# Minibinder substitutions against *Schizosaccharomyces pombe* Tum1

The target is the probable 3-mercaptopyruvate sulfurtransferase (tum1) of *Schizosaccharomyces pombe*.

Target sequence: MFSVGKKISFILPIKGVLQKLKDNAQKTVLLDATWYLPTDTKNGKKEYLESRLPGAQYFDIDEAKDHKNPLPHMLPPADEFASYVGKLGIDRNTNVIIYDRKGFFSSPRVFWTFKVFGHEHVFLFPNAFNAWKTEGLELETGEPRTPKPVVYEGAKLNKDLVASFDDIVKVIESPDAAGVHIVDARAHERFLGNVPESRPGLASGHIPTSINIPFTETTAAGITAPKPEEDLEKVFSSHGLTDKSVPIITSCGSGVTASVLFAALKECGFKDVRVYDESWSGYGKRANEDSSLLATGP

Starting binder sequence: DKYVRIRISGVDPEILRMFAEEVQRIAEKYGVKVEIYVDGDTIEITLRGLSEDTAEWLILELRFLAYELGIKVEVEFRKE

The two are predicted to dock like this:
Amino acid sequence: MFSVGKKISFILPIKGVLQKLKDNAQKTVLLDATWYLPTDTKNGKKEYLESRLPGAQYFDIDEAKDHKNPLPHMLPPADEFASYVGKLGIDRNTNVIIYDRKGFFSSPRVFWTFKVFGHEHVFLFPNAFNAWKTEGLELETGEPRTPKPVVYEGAKLNKDLVASFDDIVKVIESPDAAGVHIVDARAHERFLGNVPESRPGLASGHIPTSINIPFTETTAAGITAPKPEEDLEKVFSSHGLTDKSVPIITSCGSGVTASVLFAALKECGFKDVRVYDESWSGYGKRANEDSSLLATGP
Amino acid sequence: DKYVRIRISGVDPEILRMFAEEVQRIAEKYGVKVEIYVDGDTIEITLRGLSEDTAEWLILELRFLAYELGIKVEVEFRKE
């Protein structure tokens, strides 16, 4: 009797992280992807400069973006992504292990960004600082290590992981024929349209046909880690997401928390998951000008 | 005794009601007690019966909720 193949997780426990760091055959880079909400007094880059996991480099999601696009956090052009990560000492064969100080909040956005540009050796390390301390390992302080820049070749946008506004329109114009679930990671009251959006010019509501799974339903201990896989499957099935072959597009306010859902869905074996990078920041402007794009309520 | 206190002022009463309702749902998730005090256009929410670790995660969820609802909050954690 052959054994059922086990899924290889991109979410690494501390032992998996340490094993990759010890491996001499393939370079491993730790990325600190800590990002805080604009209303937070903390600053991720400042914290990184004070202390970090040994040898970690900082990935700034507000710097590694499309600077020509007024929308927040939009994916950079492929050549600018390549230049950015190459300056961090990352080439196409580098193992990239991504953490954030909140645990499982901004690191999935960076994970998704690497996957989008075809980087397959990318992993998430939730609850990293707590796990590091529990193993009795010390943090690095003082001046961060300066990486030796490398050339990153072959960055190319994978359209199978990114949804466009046109993709959304196709779904809402023919929802039964499209067979796609649009999943909104925002707070329930924003989804319902019961509160005004904080940014001007955005409609209040959601994409027609979409379902609401606030991203915190998929996390444990606040936002420190994803829930265990069996609990994630219960969350998704309670919202009607049981067929792992059905395409899913995740959305949120600006693409950060939609990436938390992306990672959680992929961990559960959903095969076709895309992130709508514009999310409500772009869609909500269009929906304000065209009511056929807007739904409110449950 | 440990508590998390949230203070909000100058916000539409309907938004404050929705925020308070979501705070109650989050507090239930963490098994903490919630007390609400209203004085004019100011609401003060106090969450009690929590560890320091629970308070840190609770504060993160509350700040994220406030951000999503477009409200500014003062959040305080105290040990007494």

All structures and binding effects described here are computed, and none has been measured.

## Binder helix 1

The first mutant carries I15L, M18R and E22M, all on helix 1. Scoring these substitutions suggests binding as poor as that of the starting design. Neither binder can be placed reliably on the target, so there are no contacts to interpret, and the starting design is kept.

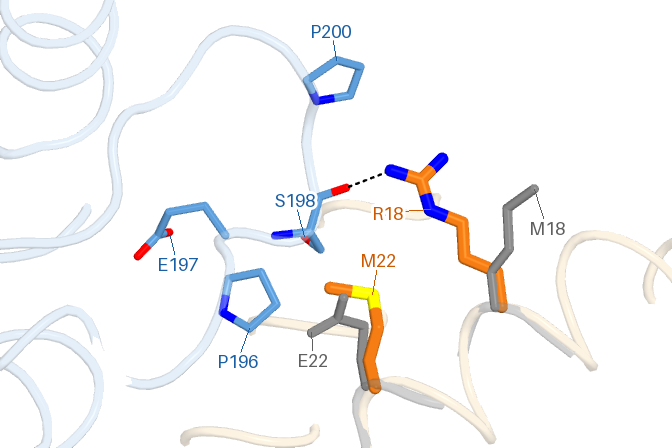
M18R and E22M near target Pro196, Glu197, Ser198 and Pro200, with the old binder laid onto the new pose, old side chains in gray, new ones in orange and target residues in blue. Here and below, any dashes link polar atoms that lie close in one sampled model; a bond that most other predictions lack is treated as absent in the text.

The next mutant pairs I15F with M18K. Its predicted affinity class is unaltered and still poor. An aromatic ring at binder position 15 and a positive charge at 18 leave the pose unresolved, and both substitutions are dropped.

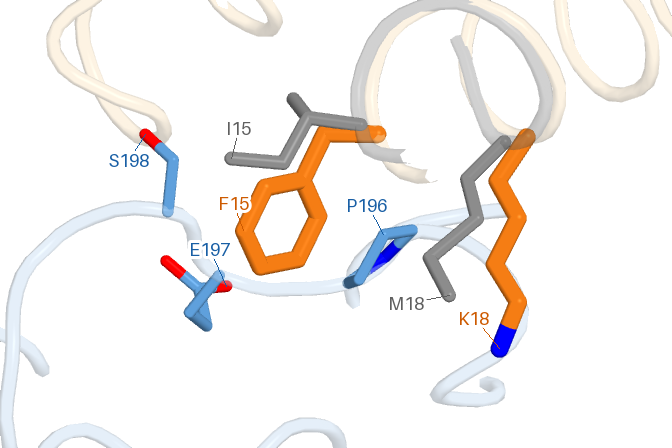
I15F and M18K near target Pro196, Glu197 and Ser198, with the old binder laid onto the new pose.

## Binder helix 2 and the surrounding scaffold

Helix 1 substitutions I15L, M18K and Q24I are now combined with L60F and F64W on helix 2. With these introduced, the predicted affinity for the target rises. The placement is uncertain both before and after, so contacts cannot explain the gain. The larger aromatic side chains on helix 2 may offer more surface to bury, but no single substitution can take the credit. All five carry forward as the best design so far.

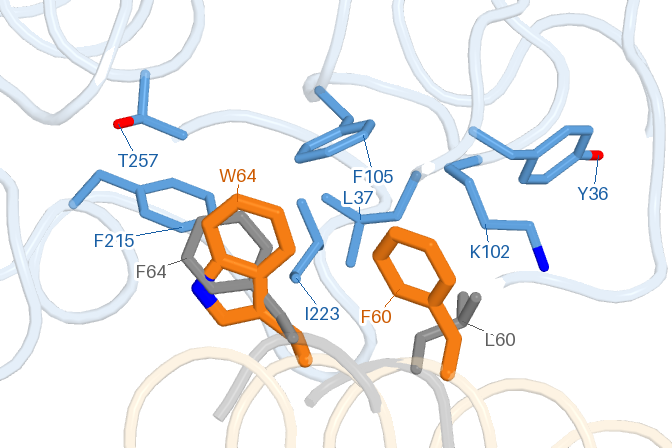
L60F and F64W with target Tyr36, Leu37, Lys102, Phe105, Phe215, Ile223 and Thr257.

V32I, in a loop, and V75I, on strand 4, each enlarge a binder valine by one carbon. Scoring the pair suggests poorer binding than the best design so far. There is still no dependable pose to show why, and the mutant is set aside.

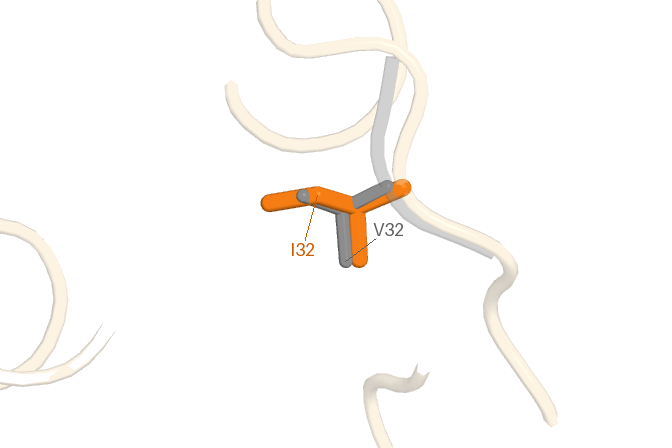
V32I with the old binder laid onto the new pose and no target residue close enough to draw.

For E22M on helix 1 together with Y67W on helix 2, the computed affinity class is essentially unaltered. Removing a negative charge and enlarging an aromatic ring does not settle where the binder sits. It keeps Glu22 and Tyr67.

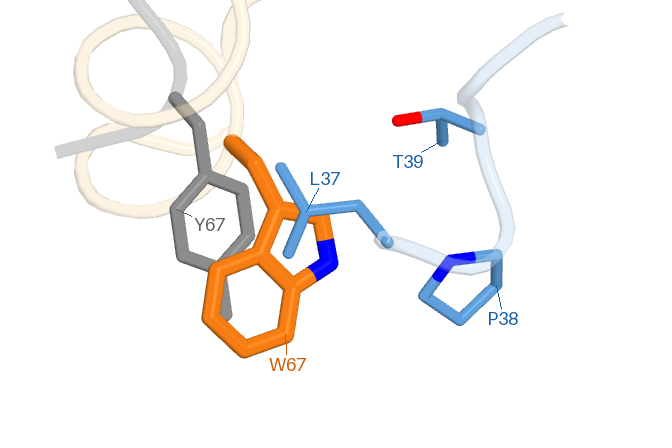
Y67W with target Leu37, Pro38 and Thr39.

The next mutant has G40N in a loop and E61Y on helix 2. With these introduced, the predicted affinity rises sharply, and the binder takes a well-defined position on the target for the first time. Binder Tyr61 rests against Thr216 in a target helix, while binder Asn40 makes no consistent contact.

A tyrosine ring can cover the methyl group of a threonine without the cost of burying glutamate's charge. That makes E61Y the likelier contributor, although the two substitutions are not tested apart. Both join the best design so far.

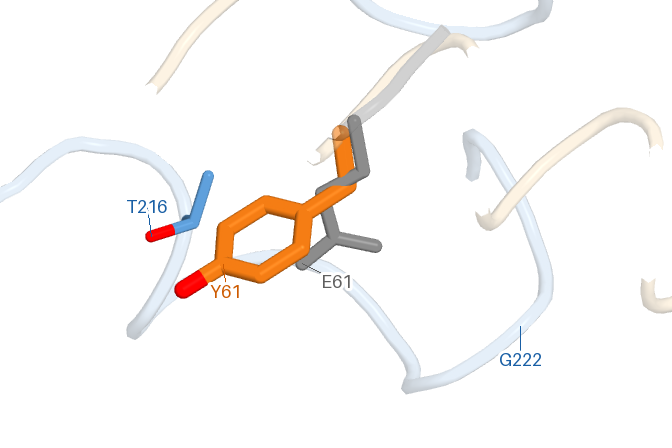
E61Y with target Thr216 and Gly222.

## The interface rim and the binder's strands

Scoring L15T, on helix 1, suggests roughly unchanged binding. Binder Leu15 lies against target Glu189 and Val195, whereas the smaller, more polar threonine only grazes Val195. Elsewhere, binder Arg63 gains a salt bridge to target Asp40, and binder Trp64 and Glu68 meet target Phe105 and Arg186, respectively. Either these contacts offset the loss or the leucine contributes little. Leu15 stays.

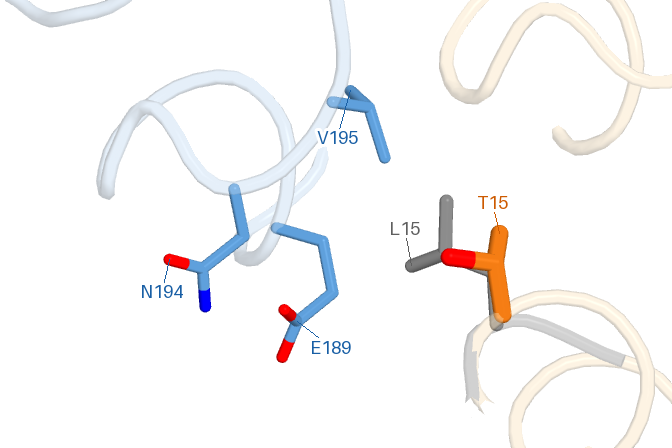
L15T with target Glu189, Asn194 and Val195.

The predicted affinity class for T42K, on strand 3, is about the same as for the best design so far. Neither threonine nor lysine holds a contact with the target here. Binder Arg63, Trp64 and Glu68 gain the same contacts as in the L15T mutant, which suggests that these reflect small shifts in the modelled pose more than either substitution. Thr42 is retained.

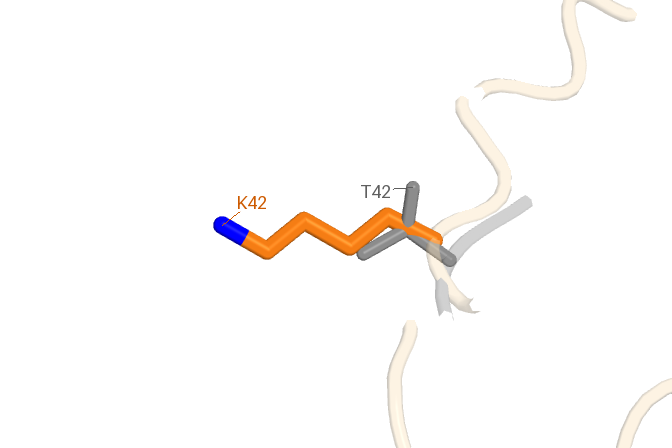
T42K, with no target residue close enough to draw.

T42K is then combined with E44T on the same strand and D53W on helix 2. With all three introduced, the modelled affinity holds about steady. The strand positions remain out of regular contact. Binder Asp53 has no stable partner either, but tryptophan in its place reaches target Asn130, Ala221 and Thr224.

Binder Tyr30 also gains a hydrogen bond to the backbone of target Gly222, while binder Tyr61 and Trp64 pick up target Ile223 and Phe105, respectively. The contacts do not explain why this larger interface brings no clear benefit. None of the three substitutions is kept.

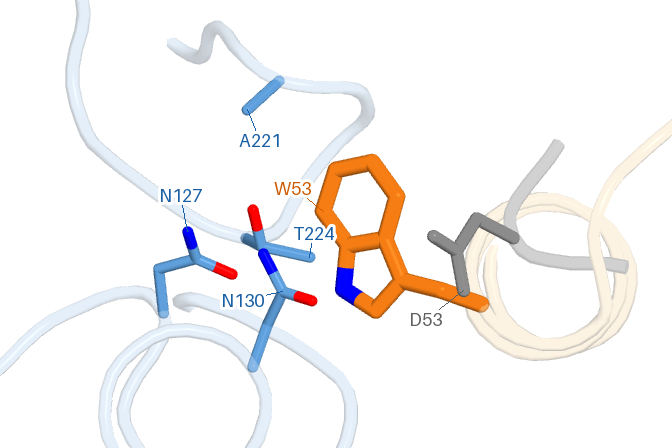
D53W with target Asn127, Asn130, Ala221 and Thr224.

## The contact at target Thr216 and the binder's outer surface

The next mutant adds E22R on helix 1 to the reversions N40G and Y61E. Scoring it suggests far poorer binding. The ring that covers target Thr216 is gone, and the binder no longer has a reliable placement. Binder Glu22 and Asn40 have no lasting target contacts to lose, so the result again points to Tyr61, though effects of the new arginine or the more flexible loop cannot be excluded. The best design so far stands.

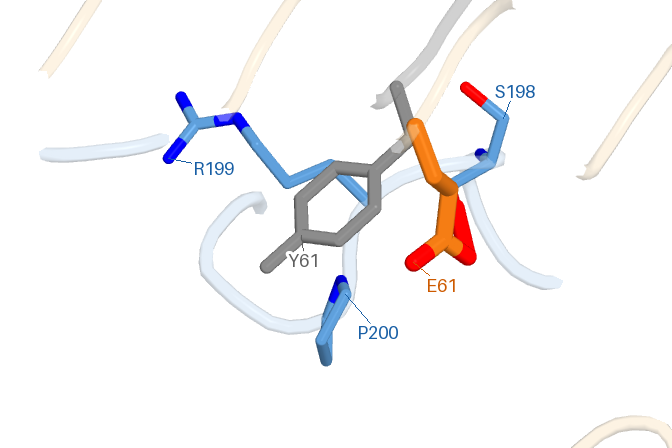
Y61E near target Ser198, Arg199 and Pro200, with the old binder laid onto the new pose.

For K33E and D39E, both on strand 2, the expected affinity class is effectively unaltered. Neither position engages the target before or after, which probably explains why even a charge reversal is tolerated. Binder Tyr30 gains packing against target Ala221 and hydrogen bonds to the backbone of Ala221 and Gly222, while binder Leu15 loses touch with target Glu189. These substitutions are not carried forward.

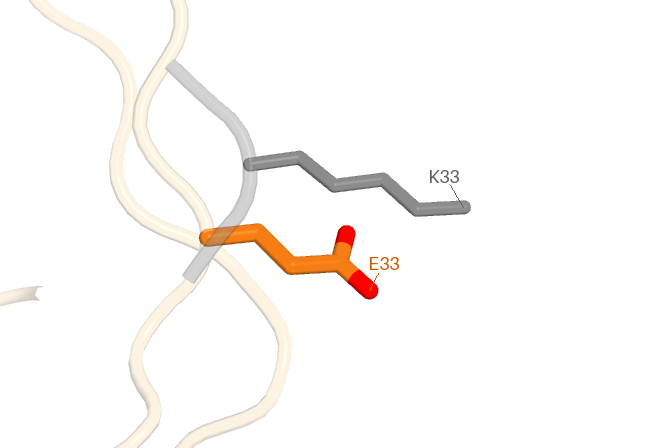
K33E, with no target residue close enough to draw.

## The two ends of binder helix 2

The loop substitution V32I now accompanies D53Y and L69M, at opposite ends of helix 2. With these introduced, the predicted affinity rises. Where the aspartate has no regular contact, binder Tyr53 hydrogen-bonds to target Asn127 and lies against both Asn127 and Asn130. Binder Leu69 sits against target Glu189, but its methionine replacement only brushes Glu189 and Val195. Next door, binder Glu68 gains packing against target Arg190. Binder position 32 stays outside the interface.

Tyrosine plausibly suits the asparagine patch because it offers the amides both a flat ring and a hydroxyl group. Tryptophan, tried here earlier, makes no such bond to Asn127. The gain still belongs to the three substitutions together, and all enter the best design so far.

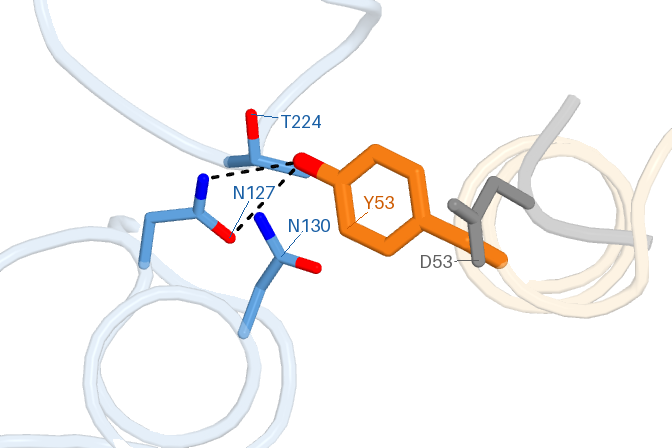
D53Y with target Asn127, Asn130 and Thr224.

Scoring M69W on its own suggests poorer binding. Tryptophan presses against target Glu189 and Val195, which methionine only skims, but binder Leu15 and Lys18 both lose their packing against Glu189. The bulky ring may crowd helix 1 away from this acidic residue or shield its charge from water. New contacts from binder Tyr30 to target Ala221 and from binder Tyr53 to target Thr224, the latter including a hydrogen bond, apparently do not compensate. Met69 stays.

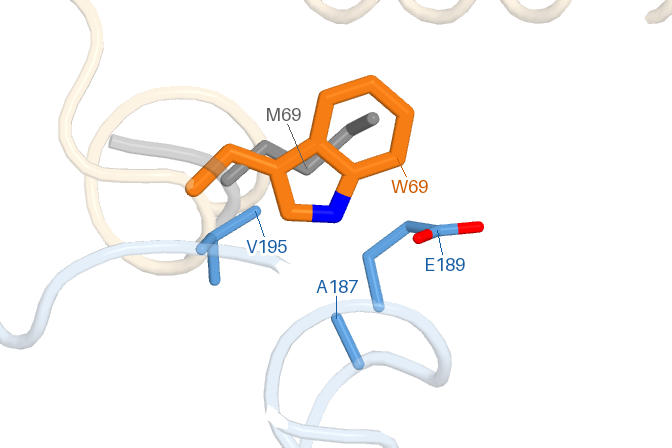
M69W with target Ala187, Glu189 and Val195.

For Y53L with R63H, both on helix 2, the predicted affinity class is severely compromised. Binder Leu53 still meets target Asn130 but loses both the hydrogen bond and the packing with Asn127. Binder Arg63 lightly contacts target Leu37, Thr39 and Asp40, and histidine keeps only the faint contacts with Leu37 and Asp40. Binder Trp64 gains target Arg186, while binder Leu15 and Trp57 lose target Glu189 and Thr224, respectively.

Losing the hold on Asn127 is a plausible cause. However, a mostly neutral histidine also removes a positive charge near target Asp40, and this mutant does not separate the two effects. Both substitutions are rejected.

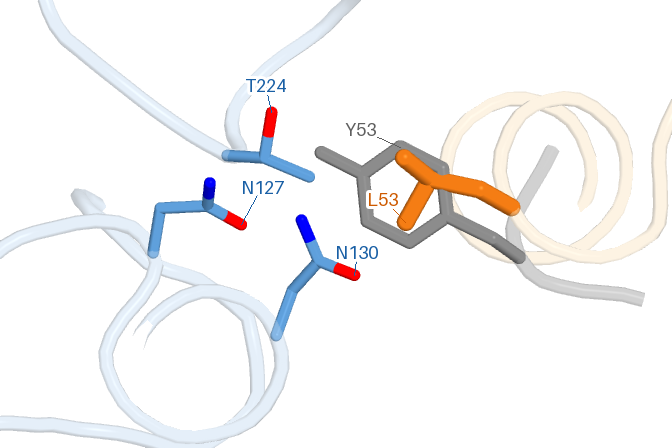
Y53L with target Asn127, Asn130 and Thr224.

## The whole interface

The best design overall carries I15L, M18K, Q24I, V32I, G40N, D53Y, L60F, E61Y, F64W and L69M. It is predicted to bind far better than the starting design, and its interface is modelled with confidence.

Final binder sequence: DKYVRIRISGVDPELLRKFAEEVIRIAEKYGIKVEIYVDNDTIEITLRGLSEYTAEWLIFYLRWLAYEMGIKVEVEFRKE

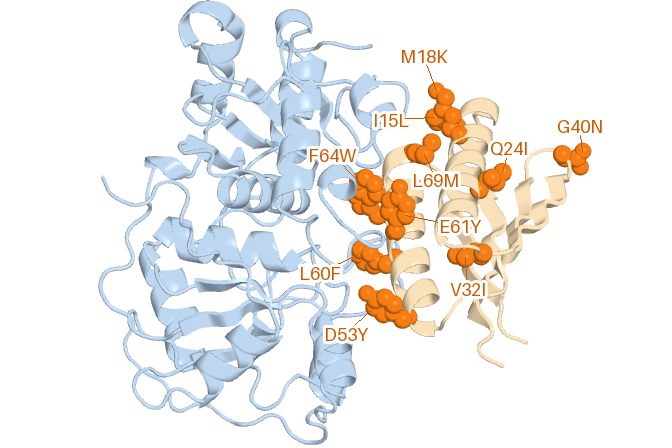
The final complex, with the target in pale blue, the binder in pale orange and side chains that differ from the start as orange spheres.

The predictions favor an aromatic face on binder helix 2, laid across a site formed largely by target loops. At its center, binder Phe60 contacts target Tyr36, Lys102, Phe105 and Ile223, and binder Trp64 contacts target Leu37, Phe105, Ala187, Phe215 and Thr216. On either side, binder Trp57 covers target Ala221, Gly222 and Thr224, and binder Tyr67 meets target Leu37 and Thr39. Every reliably placed design also has Tyr61, facing target Thr216, along with Asn40 in the binder loop.

Around this center, the favored side chains make polar interactions. Tyrosine at binder position 53 hydrogen-bonds to target Asn127. Glutamate at binder position 68 forms a salt bridge with target Arg190 and a hydrogen bond to the backbone of target Ala187. On helix 1, Lys18 pairs with target Glu189, and binder Leu15 rests on target Glu189 and Val195, although threonine is tolerated in its place.

The predictions disfavor tryptophan at binder position 69, as well as the combinations that return glutamate to 61 or replace Tyr53 and Arg63 together. Changes on strands 2 and 3 offer little, and extra contacts alone do not ensure better predicted binding. The favored binder keeps the aromatic face intact, matches the polar groups at its edges and has a side chain of moderate size at position 69.